A binder for this bacterial RNA-binding protein has to cover a mostly helical surface where greasy side chains sit among polar and charged ones. The chemical problem is to displace water while giving every buried polar group a new partner. Structures and effects alike come from comparing computed predictions, and none is measured.

The target sequence: MVELEKVLLNLVTPMVEEANSLDVRQMPSLNENEIILYVYAKSEDVARLIGRQGSMASALRQMMSIASRIEDKKITIKFETLTL

The starting minibinder, 94 residues long: PDDLEEILEELLEAVEGFPDGEGGDRDDGYLAFLDRQDEFRARLARRIRRLRDRRGRRSRRVREVLRLFRQYLRAYRQFRRAVRERRRRRRRRR

Computed backbone of the complex, before any changes:
């Protein structure tokens, strides 16, 4: 079984400055056709992971859709700033 | 027995095979992995093209695989650029 949290962590780790502050978690969803992943990072790294006009966030979402093996499920990635 | 499913599984295995960061900086490992992905992409593109020629351009499943493959290609390009830029920034600062 694919561990989506590990896959997303591996994708984002080379893009951030403070990798030791990263954390990725899958959260429960009310909809079985939806997967929600949270990425916690320091604020400057969150901005990098979103990218201009959300372009990096969109690329991450596309790659996670492939990794999930679920063509018609909605993948949602949320970014949160790590507090301290 | 669906060739499309086999192609999708190969793409999934490529994504799952990202090097984990055990010991050391992940930048070099990630770039090496992305470079190997160039050969993998070329092979997949050839397989998808052959499948389309056999099954026809009107197949819904072929169109879906092509769409996903194009999405993968766009994401791959952005990942490669981002990693190379981060590496350049780190070298300039240190």
């Amino acid at each position: 079984m694919v561990e989506l949290e590990k896959v997303l962590l591996n994708l984002v780790t080379p893009m951030v400055e403070e990798a030791n502050s990263l954390d990725v978690r899958q959260m429960p969803s009310l909809n079985e056709n939806e997967i929600i992943l949270y990425v916690y990072a320091k604020s400057e790294d969150v901005a990098r992971l979103i990218g201009r006009q959300g372009s990096m966030a969109s690329a991450l979402r596309q790659m996670m859709s492939i990794a999930s093996r679920i063509e018609d499920k909605k993948i949602t990635i949320k970014f949160e700033t790590l507090t301290l | 027995p669906d060739d499309l499913e086999e192609i999708l599984e190969e793409l999934l295995e490529a994504v799952e095979g990202f090097p984990d960061g055990e010991g050391g900086d992940r930048d070099d490992g990630y770039l090496a992995f992305l470079d190997r992905q160039d050969e993998f992409r070329a092979r997949l593109a050839r397989r998808i093209r052959r499948l389309r020629d056999r099954r026809g351009r009107r197949s819904r499943r072929v169109r879906e695989v092509l769409r996903l493959f194009r999405q993968y290609l766009r994401a791959y390009r952005q990942f490669r650029r981002a990693v190379r830029e981060r590496r350049r920034r780190r070298r300039r600062r240190r």

Each design mutates the incumbent, the best binder so far. Initially that is the starting sequence, which has no reliable placement on the target.

When Y to A at position 30 (helix 2), L to D at 68 and A to R at 75 (both helix 3) are applied, contact with the target should weaken. Losing two large hydrophobic side chains may cost packing, but neither binder docks convincingly.

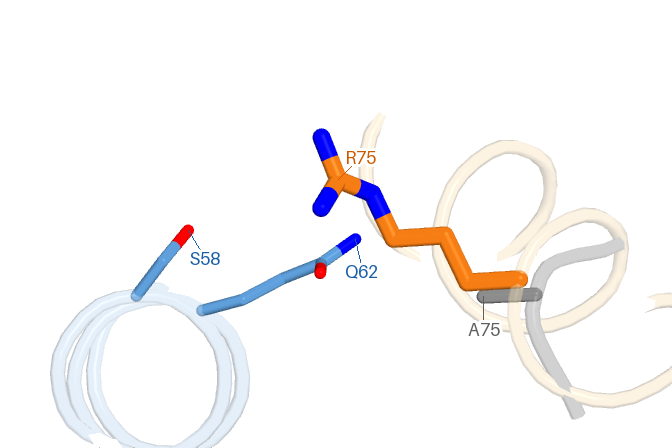
A to R at 75 near target S58 and Q62, old binder overlaid on the new pose, with the old side chain gray, the new orange and target residues blue. Throughout, dashed lines are the polar contacts of just the one model drawn; some don't hold up in repeat predictions, and the text doesn't count them.

With P to S at loop position 19, plus Q to T at 78, F to D at 79 and A to P at 82 in helix 3, predicted binding goes down. There are no dependable contacts to consult, though proline generally disrupts helices.

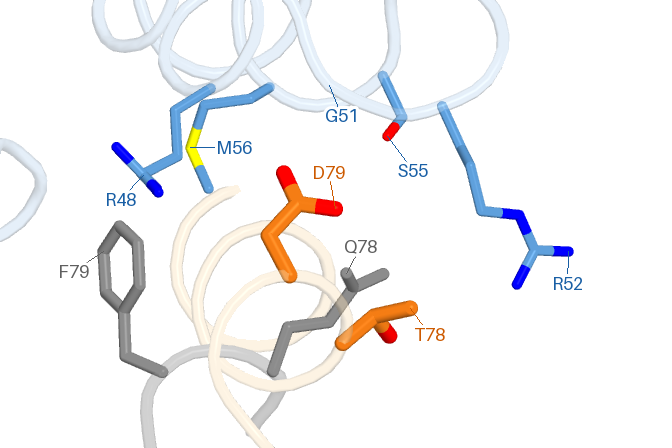
F to D at 79 and Q to T at 78 near target R48, S55 and M56, old binder overlaid on the new pose.

For L to Y at position 8 and L to A at 12 (helix 1), with R to Y at 86 (helix 3), expected affinity decreases. The placement stays uncertain, and so does the cause.

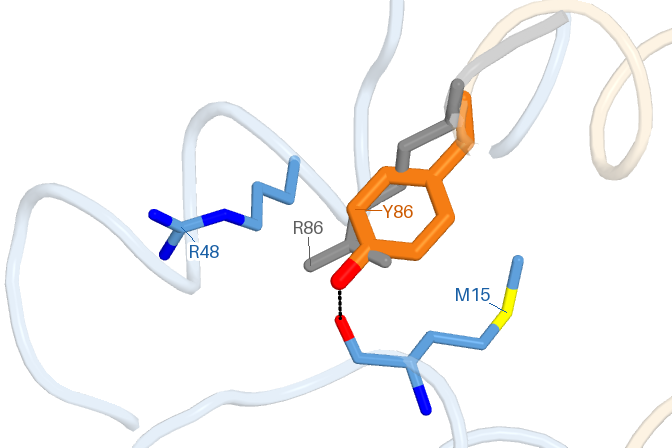
R to Y at 86 near target M15 and R48, old binder overlaid on the new pose.

Take L to Y at position 11, L to A at 12 and F to L at loop position 18: the computed verdict is destabilizing for binding. Reshuffling these hydrophobic side chains produces no credible interface.

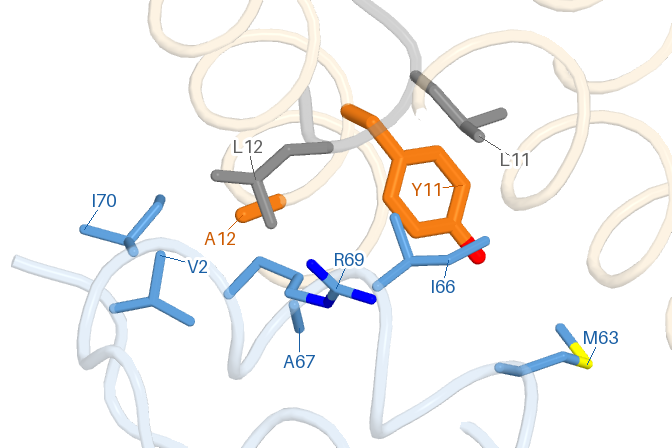
L to A at 12 and L to Y at 11, with target V2, I66 and I70.

For predicted binding, E to G at position 9, L to S at 12 and R to A at 89 are together detrimental. Glycine and serine might loosen helix 1, although no trustworthy contacts support that.

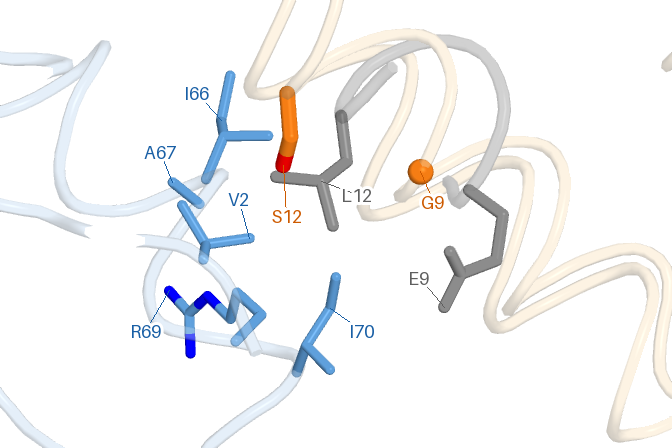
L to S at 12 and E to G at 9, with target V2, I66 and I70.

With L to Y at position 11, R to S at 26 and Q to M at 71, one in each helix, modelled recognition is poorer. The binding mode is too uncertain to say why.

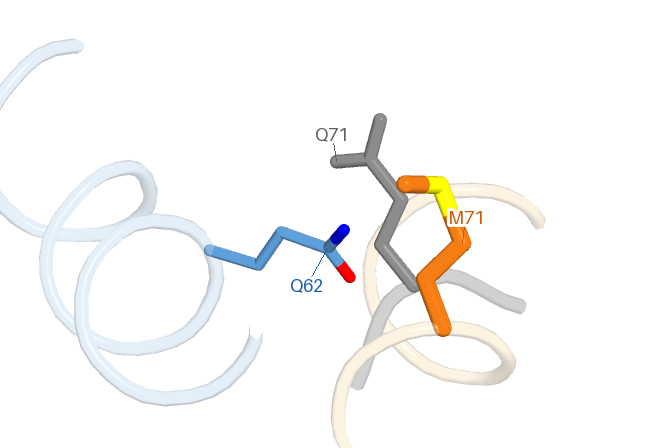
Q to M at 71, with target Q62.

Apply Y to T at position 72, F to M at 79 and R to H at 93, and binding should weaken. Helix 3 gives up two large aromatic rings, but no settled contacts explain the result.

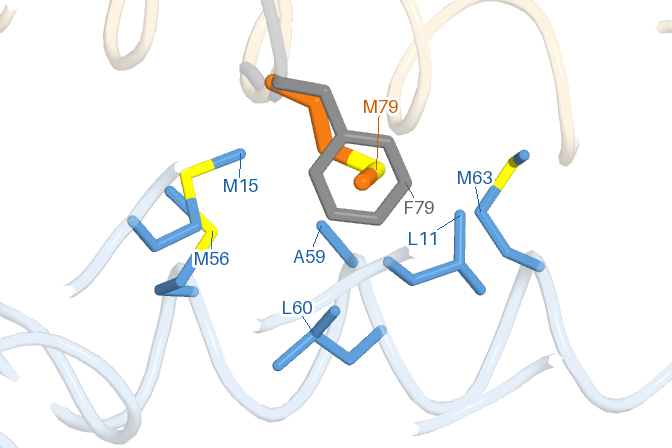
F to M at 79, with target L11, M15 and M63.

What happens with E to N at position 16, A to T at 75 and R to H at 93 is that predicted binding drops. Docking is again unresolved, and the starting sequence remains the incumbent.

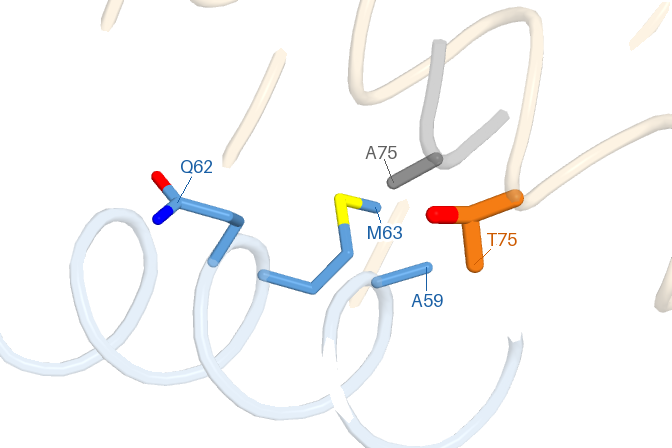
A to T at 75, with target A59, Q62 and M63.

With V to L at position 15, R to M at 26 and F to W at 79, predicted affinity increases greatly, making this the incumbent. A well-defined interface appears. Binder W79 nestles against target L11, M15 and M63 and hydrogen-bonds to the L11 backbone, which phenylalanine's ring cannot do. Binder L15 rests on target V7 and makes a backbone hydrogen bond to N10, while binder M26 only grazes target T13. Tryptophan looks like an anchor, but the three mutations share the credit.

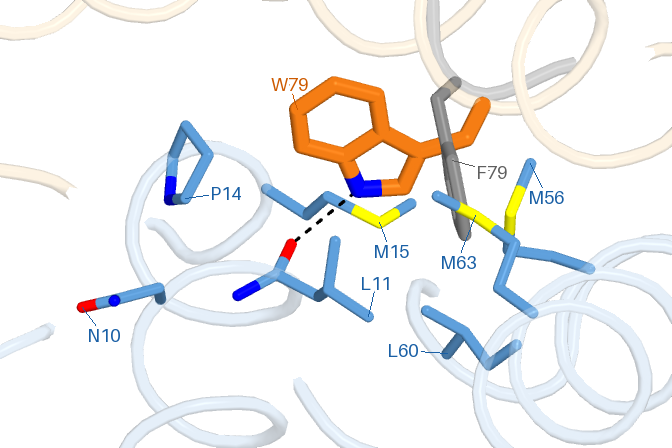
F to W at 79, with target L11, M15 and M63.

For E to Q at position 9, L to Q at 15 and A to Q at 75, the computed verdict is strongly destabilizing for binding. The defined placement disappears. Binder L15 and A75 cover target V7 and A59 in the incumbent, and polar glutamine probably suits those apolar spots poorly.

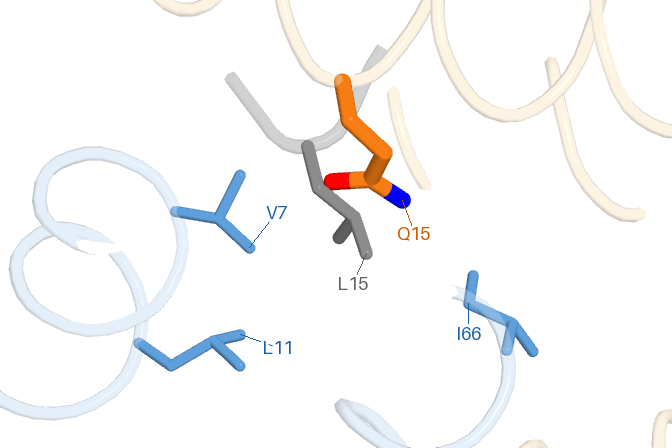
L to Q at 15 near target V7, L11 and I66, variant overlaid on the earlier pose.

For modelled binding, L to Q at position 12, W to F at 79 and R to T at 90 are highly detrimental. Docking becomes unreliable, plausibly for several reasons. The binder loses the leucine seated among target V2, V7, I66, A67 and I70, the indole bonded to target L11, and the arginine bonded to the backbone of target V16.

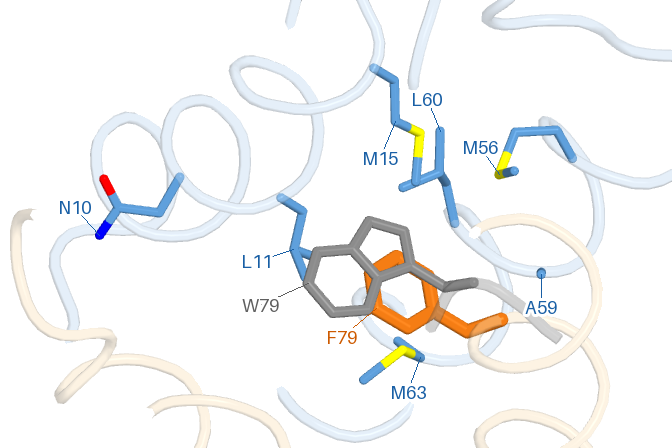
W to F at 79, with target L11, M15 and M63.

With E to F at position 9, Y to I at 30, A to F at 75 and R to Y at 86, predicted recognition is far poorer. Yet packing grows: binder F9 reaches target M1, V2 and I70, I30 meets target P14, and F75 adds target L11, L60 and M63. Against that, position 86 loses its salt bridge to target E17, and binder L11, L12 and E13 shed contacts. The added bulk may shift helix 1 from its seat.

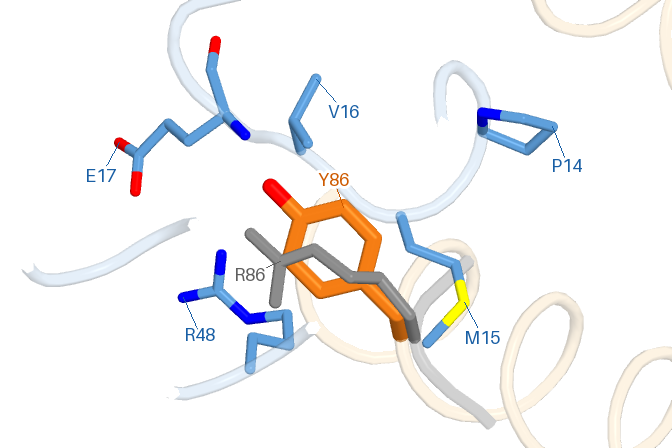
R to Y at 86, with target M15, E17 and R48.

When E to R at position 16, Q to S at 78 and W to N at 79 are applied, binding should weaken sharply. No convincing complex remains. In the incumbent, E16 lies along target V2, E3, K6 and V7, and Q78 bonds to the target's S55 backbone. Arginine might ease repulsion from target E3, but losing those contacts and the large indole probably outweighs that.

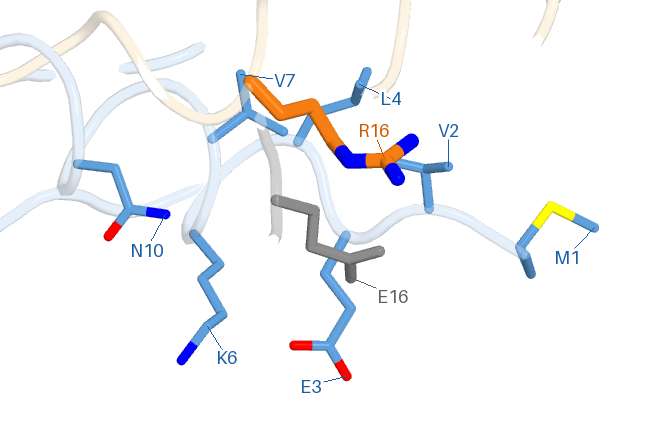
E to R at 16 near target E3, K6 and V7, variant overlaid on the earlier pose.

With A to D at position 75, R to Y at 86 and R to K at 90, predicted binding goes down steeply. The binder again lacks a clear placement. Aspartate would put a charge against target A59, while the other mutations may disturb polar links to target M15, V16 and E17.

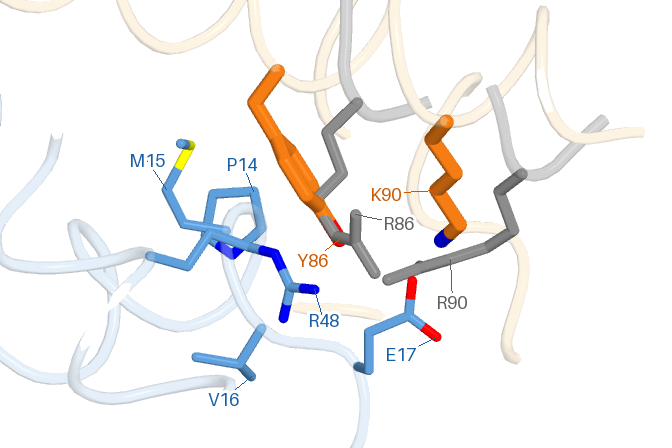
R to Y at 86 and R to K at 90, with target M15, V16 and E17.

With E to D at position 5, E to R at 9, A to G at 75 and R to Q at 86, expected affinity increases, and this becomes the incumbent. Binder D5 keeps the salt bridge to target R69, and R9 leans on target I70, which glutamate only brushes. G75 trades packing on target A59 for a backbone hydrogen bond to Q62. Binder Q86 still touches target M15, replaces the E17 salt bridge with hydrogen bonds to E17 and the V16 backbone, and removes a positive charge beside target R48. That relief may help, although binder R89 now approaches R48.

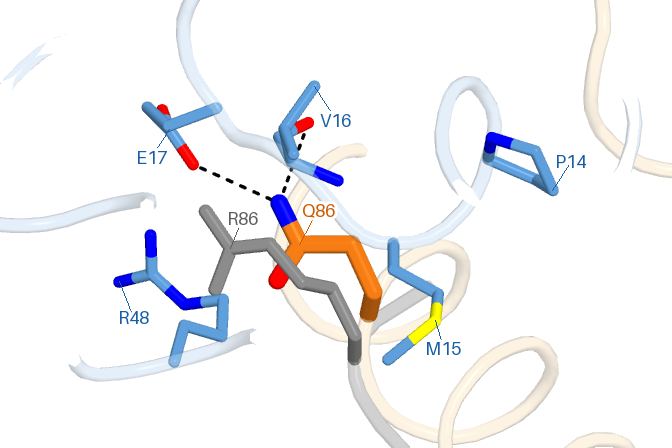
R to Q at 86, with target M15, V16, E17 and R48.

On L to M at position 8, Y to R at 72, R to N at 89 and R to Y at 90, the predicted verdict is heavily destabilizing for binding. Binder M8 keeps target I66 and R69 but loses I70. R72 still lies on target M63 and I66, presumably an uncomfortable place for a charge. N89 makes no lasting contact, Y90 touches target E17 instead of bonding to V16, and binder Q86 loses its hydrogen bonds.

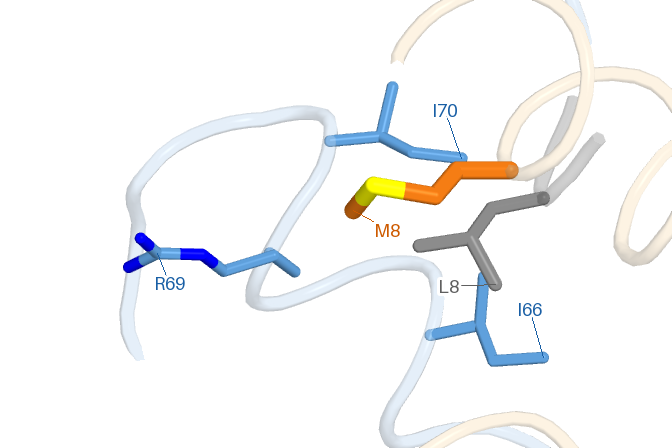
L to M at 8, with target I66, R69 and I70.

For computed binding, R to Y at position 9, E to F at 16, Y to R at 76 and R to E at 93 are severely detrimental. Y9 preserves contact with target I70, but F16 loses target V2 and the hydrogen bonds to E3 and N10. R76 nearly lets go of target M63, and E93 turns a salt bridge with target E17 into likely repulsion.

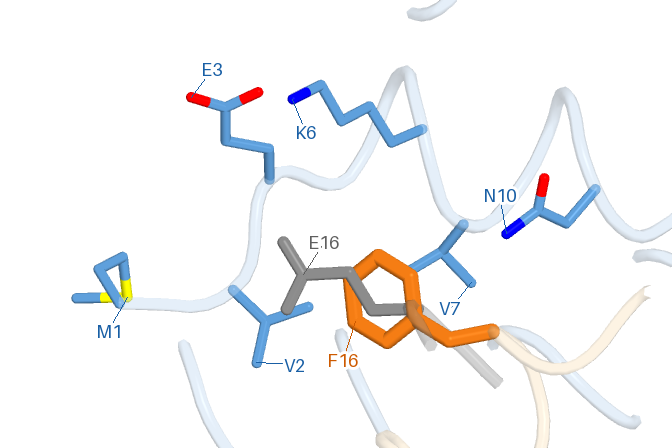
E to F at 16, with target E3, K6, V7 and N10.

With R to K at position 9, Y to F at 72, Y to H at 76 and Q to P at 86, modelled recognition is poorer. Both new rings retain their target partners, though K9 scarcely reaches target I70. P86 disengages, and binder R90 and R93 lose their bonds to target V16 and E17, suggesting that proline distorts the end of helix 3.

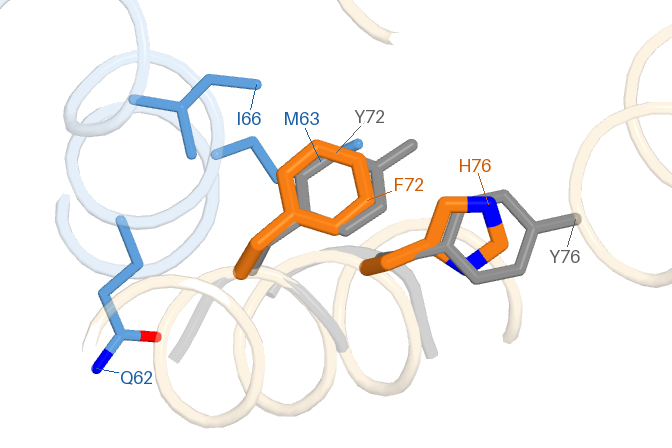
Y to F at 72 and Y to H at 76, with target M63 and I66.

Apply F to G at position 18, R to D at 61 and R to L at 87, and contact with the target should strengthen, giving a new incumbent. In helix 3, D61 replaces a like charge near target R69 with a salt bridge, an appealing explanation that this design does not isolate. G18 gives up most contact with target N10, and position 87 has no steady partner either way. Elsewhere, binder D5 gains target I70 and Y30 bonds to the target's N10 backbone, while W79 loses target M15 and Q86 its bond to target V16.

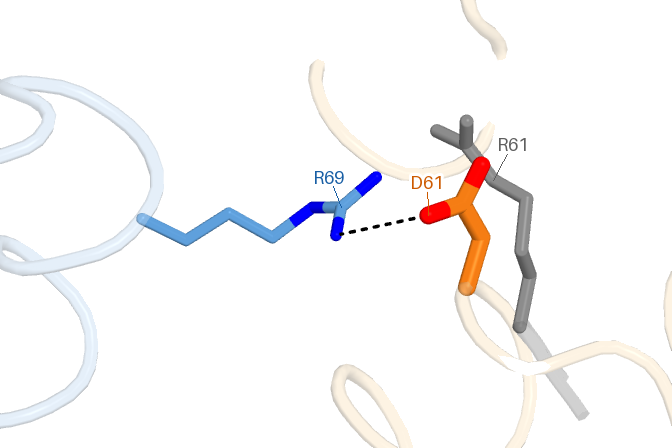
R to D at 61, with target R69.

That design is the best overall, predicted to bind far better than the start: PDDLDEILRELLEALEGGPDGEGGDMDDGYLAFLDRQDEFRARLARRIRRLRDRRGRRSRDVREVLRLFRQYLRGYRQWRRAVREQLRRRRRRR

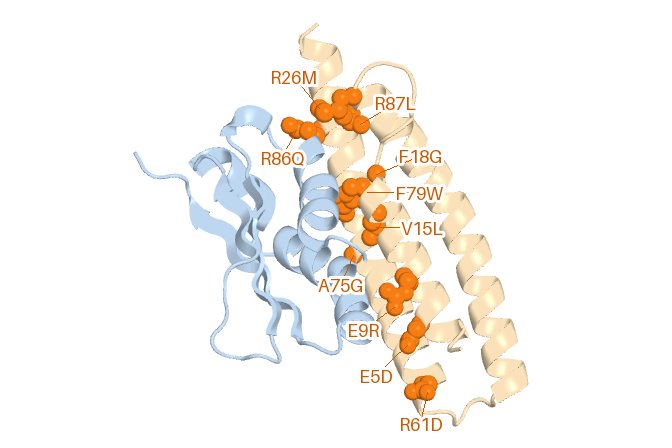
The final complex, with the target pale blue, the binder pale orange and side chains that differ from the start as orange spheres.

The predictions favor a hydrophobic center supplied by binder helices 1 and 3. Leucines at 8, 11, 12 and 15 cover target V2, V7, I66 and I70, and rings at 72 and 76 lie on target M63. Tryptophan at 79 combines packing with a hydrogen bond to the target's L11 backbone. Position 75 appears to need a small residue such as glycine or alanine.

Around that center, they favor matched polar partners: acidic residues at binder 2, 5, 61 and 64 for target R69, glutamine at 86 and arginine at 93 for target E17, and binder E16, Y30, Q78 and R90 for hydrogen bonds to the target's backbone.

They disfavor designs with polar replacements for the central leucines, charges at 72, 75 or 76, bulk at 75, a smaller residue at 79, proline in helix 3, or like charges facing target R69 and E17. Because every design changes several positions together, each of these preferences is an inference.